# Helical minibinders against a Chloroflexota nucleotidyltransferase domain

The target is a nucleotidyltransferase domain-containing protein from Chloroflexota, and the sequence used here may cover only one domain of it. The binding site is a helix with exposed ring-shaped side chains, together with the strands and loops beside it. All structures and outcomes below are model predictions rather than experimental results.

Target sequence: MVEQKLSILVHEAANVFKAAGATNVYLFGSAAKGTMRDDSDIDFAVSGLRPERFFKTMSQAEDVLQRRLDVVDLDESTPFTRYLKQKGGLHRVF

Starting binder, 85 residues: QRSFFEFGRITAKQASDIKDALQQFEEEMEEDEDDELVKSVLAAFREKLETASPAGKPELVRSLLRFLRAAGLEELEEQVEKILQ

Folding the sequences together gives this model.
């Protein structure tokens, strides 16, 4: 058994977003770059997830991940989502 | 340091100080095509800080901090975090 299961848990957390209806799930930030520390949050970006499902789905994914995560809705047009789509280093998980 | 739990309100002074820090950073950036996107995003955050309601400012500032981290702007990220303390 691999003692470092973070990659497996990240994939399982991404599947929580997929099961909730997300069409795409990405990592960005330190997780996507491979520079995570033990106390780093996991940064997800998702598309296709209905807004009313975000809070519950995020809570479920945090339970699976056993670590804090942030999730960004790529369907929202904000300064940050524009940056992520253009240069933000999105790495597709699913 | 993550702050999205810890601040439920942004004071008018904090918002003004953050806006000023972003503007100063934008003015000091080199003229470079790669920096144009960063400048436009910072300008958009300044505009939103100017017009957002007090209730909307905490989420806007959280989004700003996420952007600064993602863009690798560590000094500016730290400056904003100090303003929020």
């Amino acid at each position: 058994m691999v003692e470092q299961k973070l990659s497996i848990l990240v994939h399982e957390a991404a599947n929580v977003f997929k099961a909730a209806g997300a069409t795409n799930v990405y990592l960005f930030g330190s997780a996507a770059k491979g520079t995570m520390r033990d106390d780093s949050d996991i940064d997800f970006a998702v598309s296709g997830l209905r807004p009313e499902r975000f809070f519950k789905t995020m809570s479920q994914a945090e339970d699976v991940l056993q670590r804090r995560l942030d999730v960004v809705d790529l369907d929202e047009s904000t300064p940050f989502t524009r940056y992520l789509k253009q240069k933000g280093g999105l790495h597709r998980v699913f | 340091q993550r702050s999205f739990f810890e601040f439920g309100r942004i004071t008018a002074k904090q918002a003004s100080d953050i806006k000023d820090a972003l503007q100063q950073f934008e003015e000091e950036m080199e003229e470079d095509e790669d920096d144009e996107l960063v400048k436009s995003v910072l300008a958009a955050f300044r505009e939103k800080l100017e017009t957002a309601s007090p209730a909307g400012k905490p989420e806007l500032v959280r989004s700003l901090l996420r952007f600064l981290r993602a863009a690798g702007l560590e000094e500016l990220e730290e400056q904003v975090e100090k303003i929020l303390q």

The starting binder meets the target helix with two helices of its own. From helix 2, Val41, Ala44, Phe45 and Lys48 gather around target Pro79, with Val41 also reaching target Tyr83, while Leu37 lies against target Tyr83, Gln86 and Lys87. From helix 3, Arg66 and Phe67 cover target Phe80, and Phe67 and Ala71 meet target Tyr83. In a binder loop, Asp34 forms a salt bridge with target Lys87.

Each mutant is built on the best design so far, called the template, and compared with it. All mutations are in the binder.

## Around target Pro79 and Phe80

What F45H does to predicted binding is weaken it. In the template, Phe45 of helix 2 rests against target Pro79, a pairing that suits the nonpolar faces of both rings. Histidine is smaller and more polar, and may be a poorer partner in these surroundings. The mutant cannot be placed on the target with confidence, so its contacts offer no explanation. The template keeps Phe45.

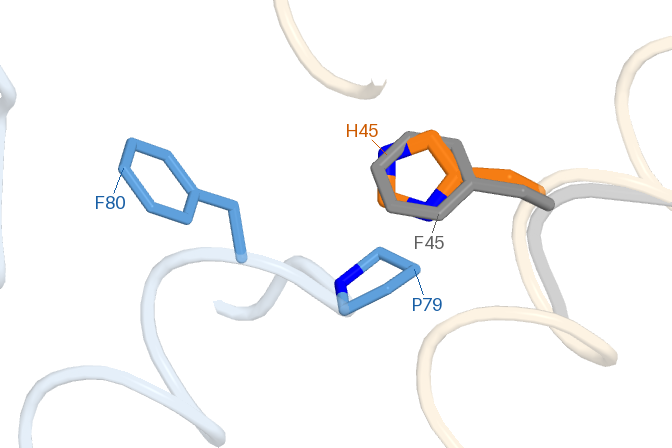
F45H near target Pro79 and Phe80, with the mutant laid onto the template's pose and the old side chain in gray, the new one in orange and target residues in blue. These views use one predicted model apiece and draw its polar contacts as dashes; the text follows the consensus of the predictions, so the two can differ.

With S63D on the binder, predicted binding is up against the template. Ser63 of helix 3 only grazes target Phe80, and Asp63 lightly touches both Phe80 and Thr78. Elsewhere, binder Arg66 gains contact with target Val72. Target Thr78 sits just ahead of the helix carrying Pro79 and Phe80, and the exposed backbone NH groups at the start of a helix often welcome a carboxylate. That may contribute, although Asp63 makes no steady hydrogen bond yet. This mutant becomes the template.

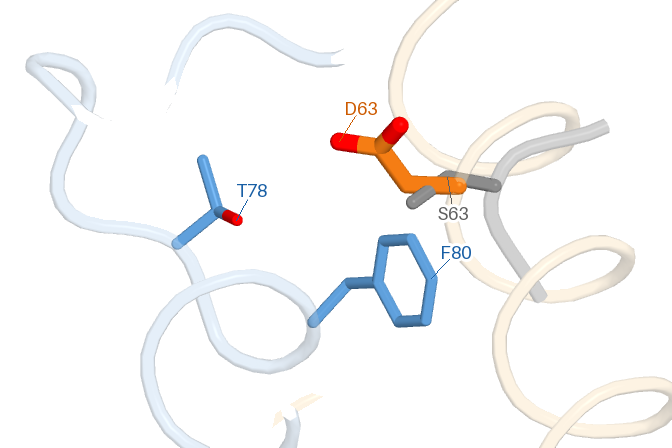
S63D beside target Thr78 and Phe80.

A44E is predicted to be a wash. Ala44 of helix 2 sits against target Pro79, and Glu44 keeps that contact while adding a salt bridge to target Arg82. An ion pair at the edge of an interface competes with water and restrains flexible side chains, which could explain why it brings no clear gain. Ala44 stays.

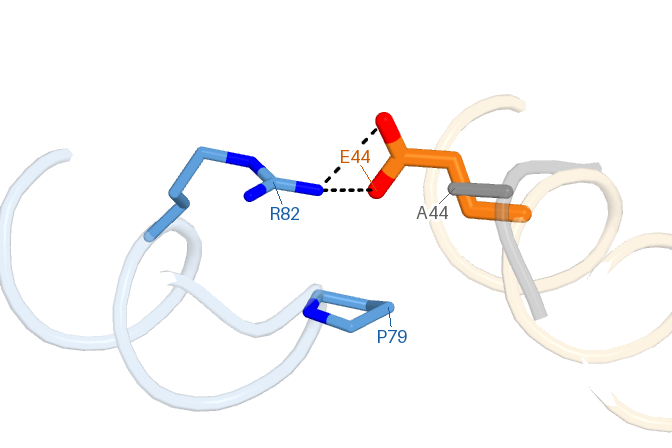
A44E with target Pro79 and Arg82.

What R66K and F67L together do to predicted binding is weaken it sharply. In the template, Arg66 of helix 3 forms a salt bridge with target Asp70, hydrogen bonds to the backbone of target Val71, and lies against target Val72 and Phe80. Lys66 retains Asp70 and Phe80 but loses the two valines. Leu67 touches target Phe80 and Tyr83 as Phe67 does, but without an aromatic face. Binder Ala70 also slips off Phe80, while binder Val38 gains contact with Tyr83.

The flat guanidinium of arginine and the ring of phenylalanine may both fit this surface better than their replacements, but the pair does not show which loss matters more. Neither mutation is kept.

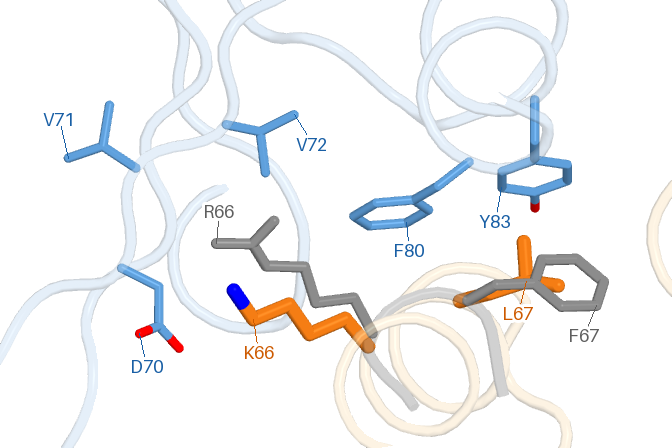
R66K and F67L with target Asp70, Val71, Val72, Phe80 and Tyr83.

With F45H on the binder, now alongside Asp63, predicted binding is up against the template. His45 lies against target Pro79 just as Phe45 does, and the new contacts appear on the other helix. Binder Asp63 now hydrogen bonds to target Thr78 and to the backbone of Phe80, and it settles against Phe80 as well.

The same mutation is unfavorable with Ser63, so its effect depends on position 63. One reading is that the smaller, more polar ring lets the carboxylate seat itself at the start of the target helix, a benefit that serine cannot collect. His45 joins the template.

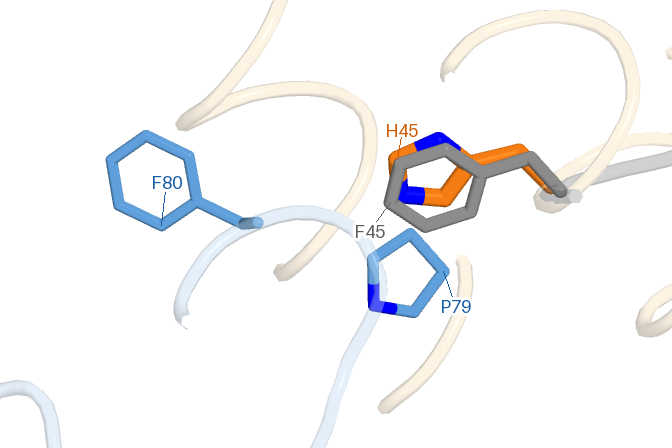
F45H in the Asp63 background, with target Pro79 and Phe80.

## The target's aromatic patch and its borders

The pair V41T and A70V is predicted to be an improvement. On helix 2, Val41 touches target Pro79 and Tyr83, whereas the similarly shaped but more polar Thr41 keeps only Pro79. On helix 3, Ala70 touches target Phe80, and the larger Val70 reaches Phe28 too. Extending the nonpolar contact to another aromatic ring is a plausible source of the gain, but neither mutation is tested alone. Both are carried forward.

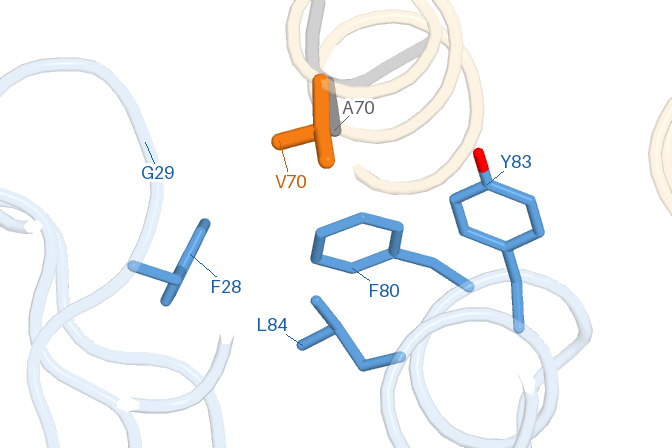
A70V among target Phe28, Gly29, Phe80, Tyr83 and Leu84.

What H45F and D63Y together do to predicted binding is weaken it greatly. The restored Phe45 touches target Phe80 as well as Pro79. Tyr63 stays against Phe80 but makes none of the hydrogen bonds that Asp63 forms with target Thr78 and the Phe80 backbone. Added aromatic surface seems a poor exchange for that polar anchor, although the two mutations cannot be separated here. His45 and Asp63 remain.

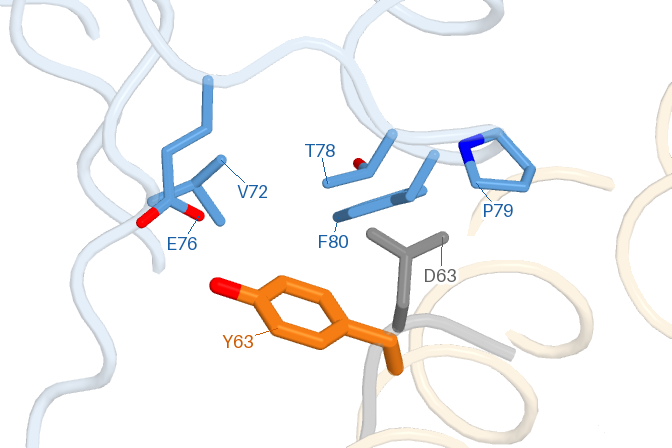
D63Y near target Val72, Glu76, Thr78, Pro79 and Phe80.

With R69A and A71M on the binder, predicted binding is far down against the template. Both positions are on helix 3, where Arg69 forms salt bridges with target Asp43 and Asp70, and Ala71 just brushes target Tyr83. Alanine cannot make those salt bridges, and methionine needs much more room than Ala71 occupies. The mutant has no reliable placement on the target, so either cause is possible. The template is unchanged.

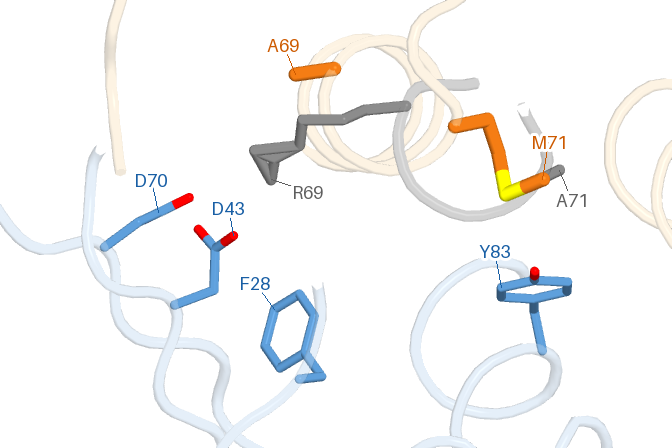
R69A and A71M with target Phe28, Asp43, Asp70 and Tyr83.

The pair A44V and A71L is predicted to be a setback. Val44 keeps the contact that Ala44 has with target Pro79, Leu71 presses more fully on target Tyr83 than Ala71 does, and the backbone of binder Val70 gains a hydrogen bond to target Lys33. These contacts do not account for the decline. Valine is less comfortable in a helix than alanine, and either larger side chain could nudge the binder out of its best fit. Both alanines stay.

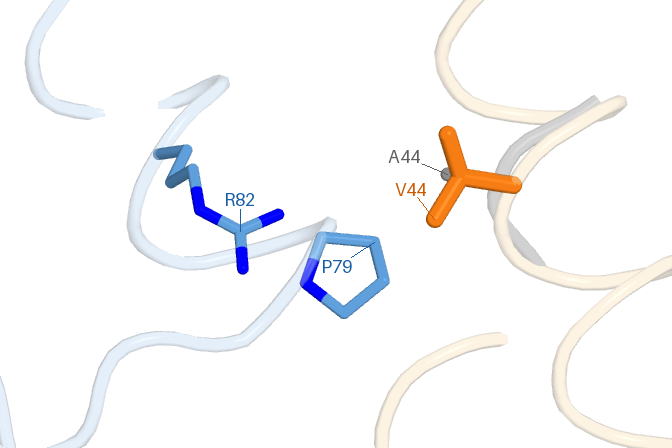
A44V beside target Pro79 and Arg82.

What A44Y does to predicted binding is weaken it severely. The small contact between Ala44 and target Pro79 gives way to a mutant whose position on the target is uncertain. Since glutamate is tolerated here, size alone is unlikely to be the issue. A flexible chain can bend toward target Arg82, whereas a broad, rigid ring may find no room. Tyr44 is dropped.

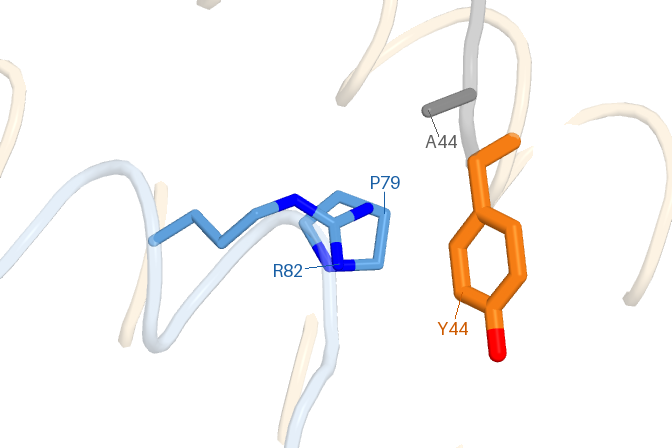
A44Y near target Pro79 and Arg82.

## The acidic strands and the binder's loops

With R69E on the binder, predicted binding is flat against the template. The salt bridges from Arg69 to target Asp43 and Asp70 disappear, and Glu69 has no lasting contact with the target. That even a charge reversal is tolerated suggests these ion pairs contribute little overall. It also points toward Met71 as the trouble in the R69A and A71M mutant, though alanine at 69 is never tested alone. The template keeps Arg69.

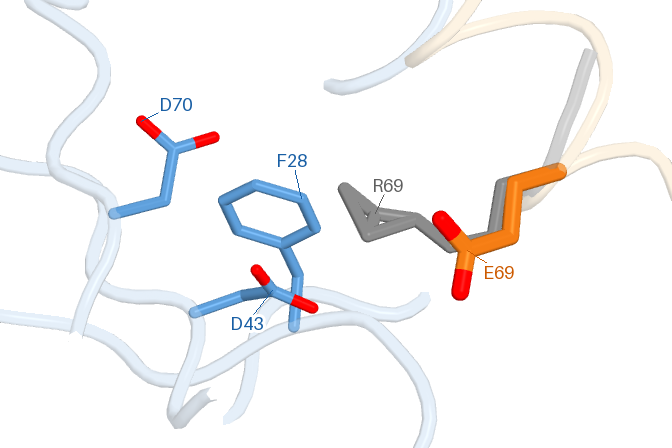
R69E with target Phe28, Asp43 and Asp70.

The pair F5M and D35E is predicted to make no real difference. Both positions lie in binder loops, and neither holds a contact with the target before or after mutation. The swaps also preserve the nonpolar character of position 5 and the charge of position 35, so little change is unsurprising. Neither is adopted.

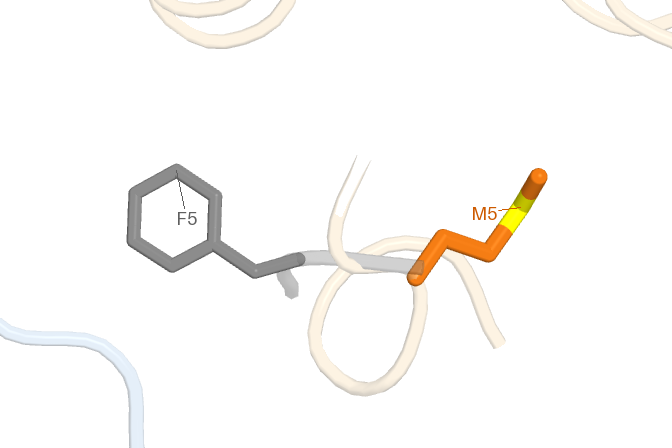
F5M, with the template laid onto the mutant's pose and no target residue near enough to draw.

## From target Thr78 to Tyr83, and the periphery

What D63P does to predicted binding is weaken it drastically. Asp63 hydrogen bonds to target Thr78 and the Phe80 backbone, while Pro63 loses steady contact with the target altogether. Binder His45 now touches Phe80, which evidently does not compensate. Proline lacks the carboxylate and may also distort helix 3, so the loss probably reflects more than the missing bonds. Asp63 stays.

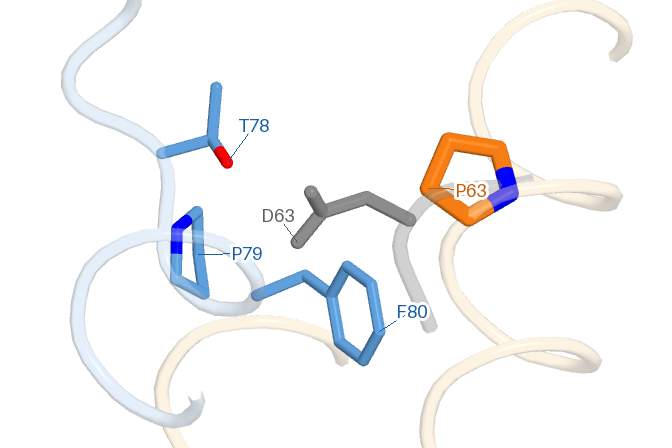
D63P with target Thr78, Pro79 and Phe80.

With F67M on the binder, predicted binding is down against the template. Met67 still touches target Phe80 and Tyr83, and binder Val38 and His45 gain contact with Tyr83 and Phe80, respectively. However, binder Asp63 loses its hydrogen bonds to target Thr78 and the Phe80 backbone. The rigid ring of Phe67 appears to help hold the binder where those bonds can form. This fits the earlier mutant containing Leu67, which also lacks the ring and fares poorly. Phe67 is retained.

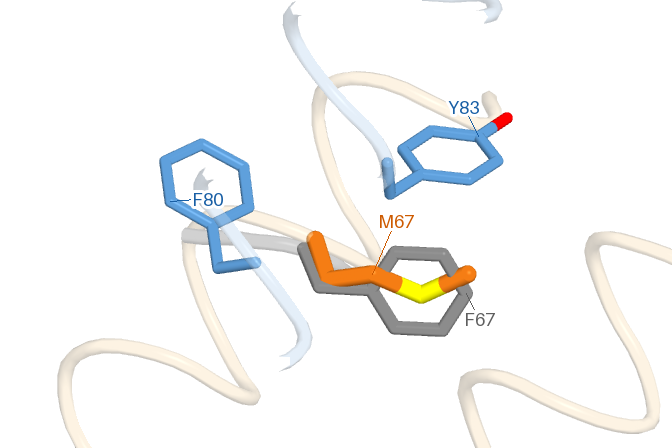
F67M against target Phe80 and Tyr83.

V38A is predicted to be about neutral. Val38 of helix 2 only skims target Tyr83, and Ala38 does the same. The valine's extra methyl groups seem to add little at this marginal position. The template keeps Val38.

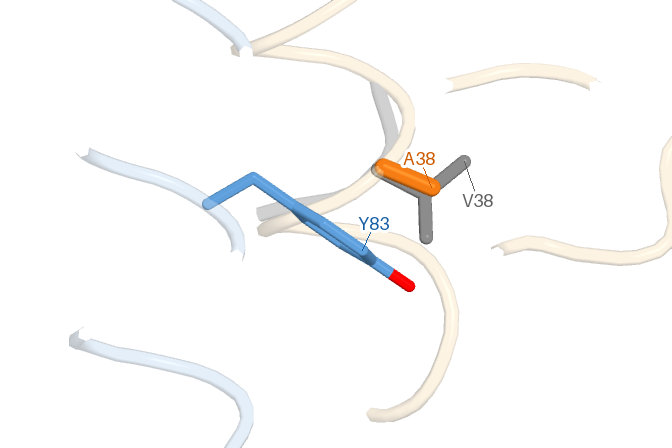
V38A near target Tyr83.

What R2S does to predicted binding is leave it about as it is. Arg2, in the binder's N-terminal loop, makes a glancing contact with target Asp41, which Ser2 gives up. Despite the opposite charges, such a loose encounter probably offers little to lose. Arg2 stays.

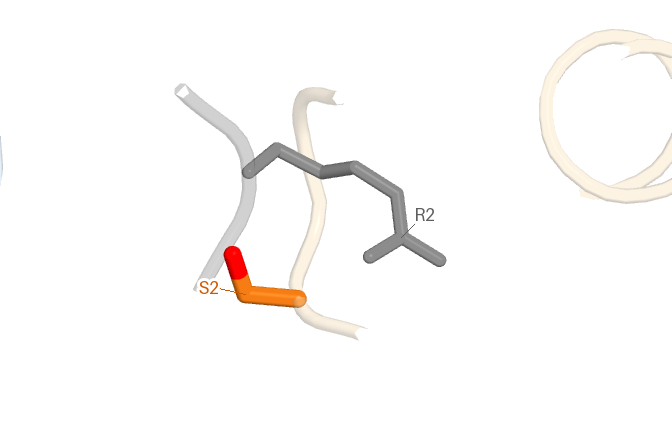
R2S, with the template laid onto the mutant's pose and no target residue within drawing range.

## What this target wants from a binder

The best design overall carries V41T, F45H, S63D and A70V. It is predicted to bind far better than the starting binder, and its interface is modelled with confidence.

Final binder: QRSFFEFGRITAKQASDIKDALQQFEEEMEEDEDDELVKSTLAAHREKLETASPAGKPELVRDLLRFLRVAGLEELEEQVEKILQ

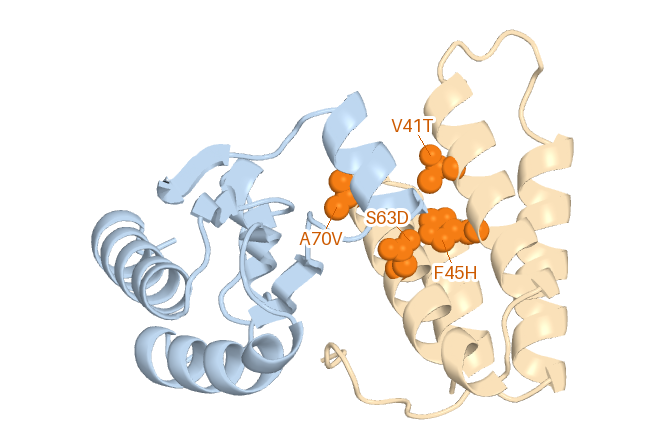
The whole final complex, with the target in pale blue, the binder in pale orange and the side chains that differ from the start as orange spheres.

The predictions favor a binder that covers target Pro79, Phe80 and Tyr83 while anchoring a carboxylate at the start of their helix. Binder Asp63 supplies that anchor through target Thr78 and the Phe80 backbone, and His45 is preferred to phenylalanine once Asp63 is present. Position 67 is best served by phenylalanine against the target's aromatic rings. Val70, which reaches target Phe28, and Thr41, beside Pro79, are favored as a pair.

Binder Arg66 spans target Asp70, Val72 and Phe80 and looks worth keeping, although it is changed only together with Phe67. Binder Leu37 and Lys48 complete the interface but are untested. The salt bridges made from positions 44 and 69 bring no clear predicted benefit, and positions 2, 5, 35 and 38 tolerate the changes tried.

The predictions argue against proline at 63, methionine at 67 and tyrosine at 44. With less certainty, because they come only in pairs of mutations, they also disfavor tyrosine at 63, lysine at 66, leucine at 67, valine at 44 and large nonpolar side chains at 71.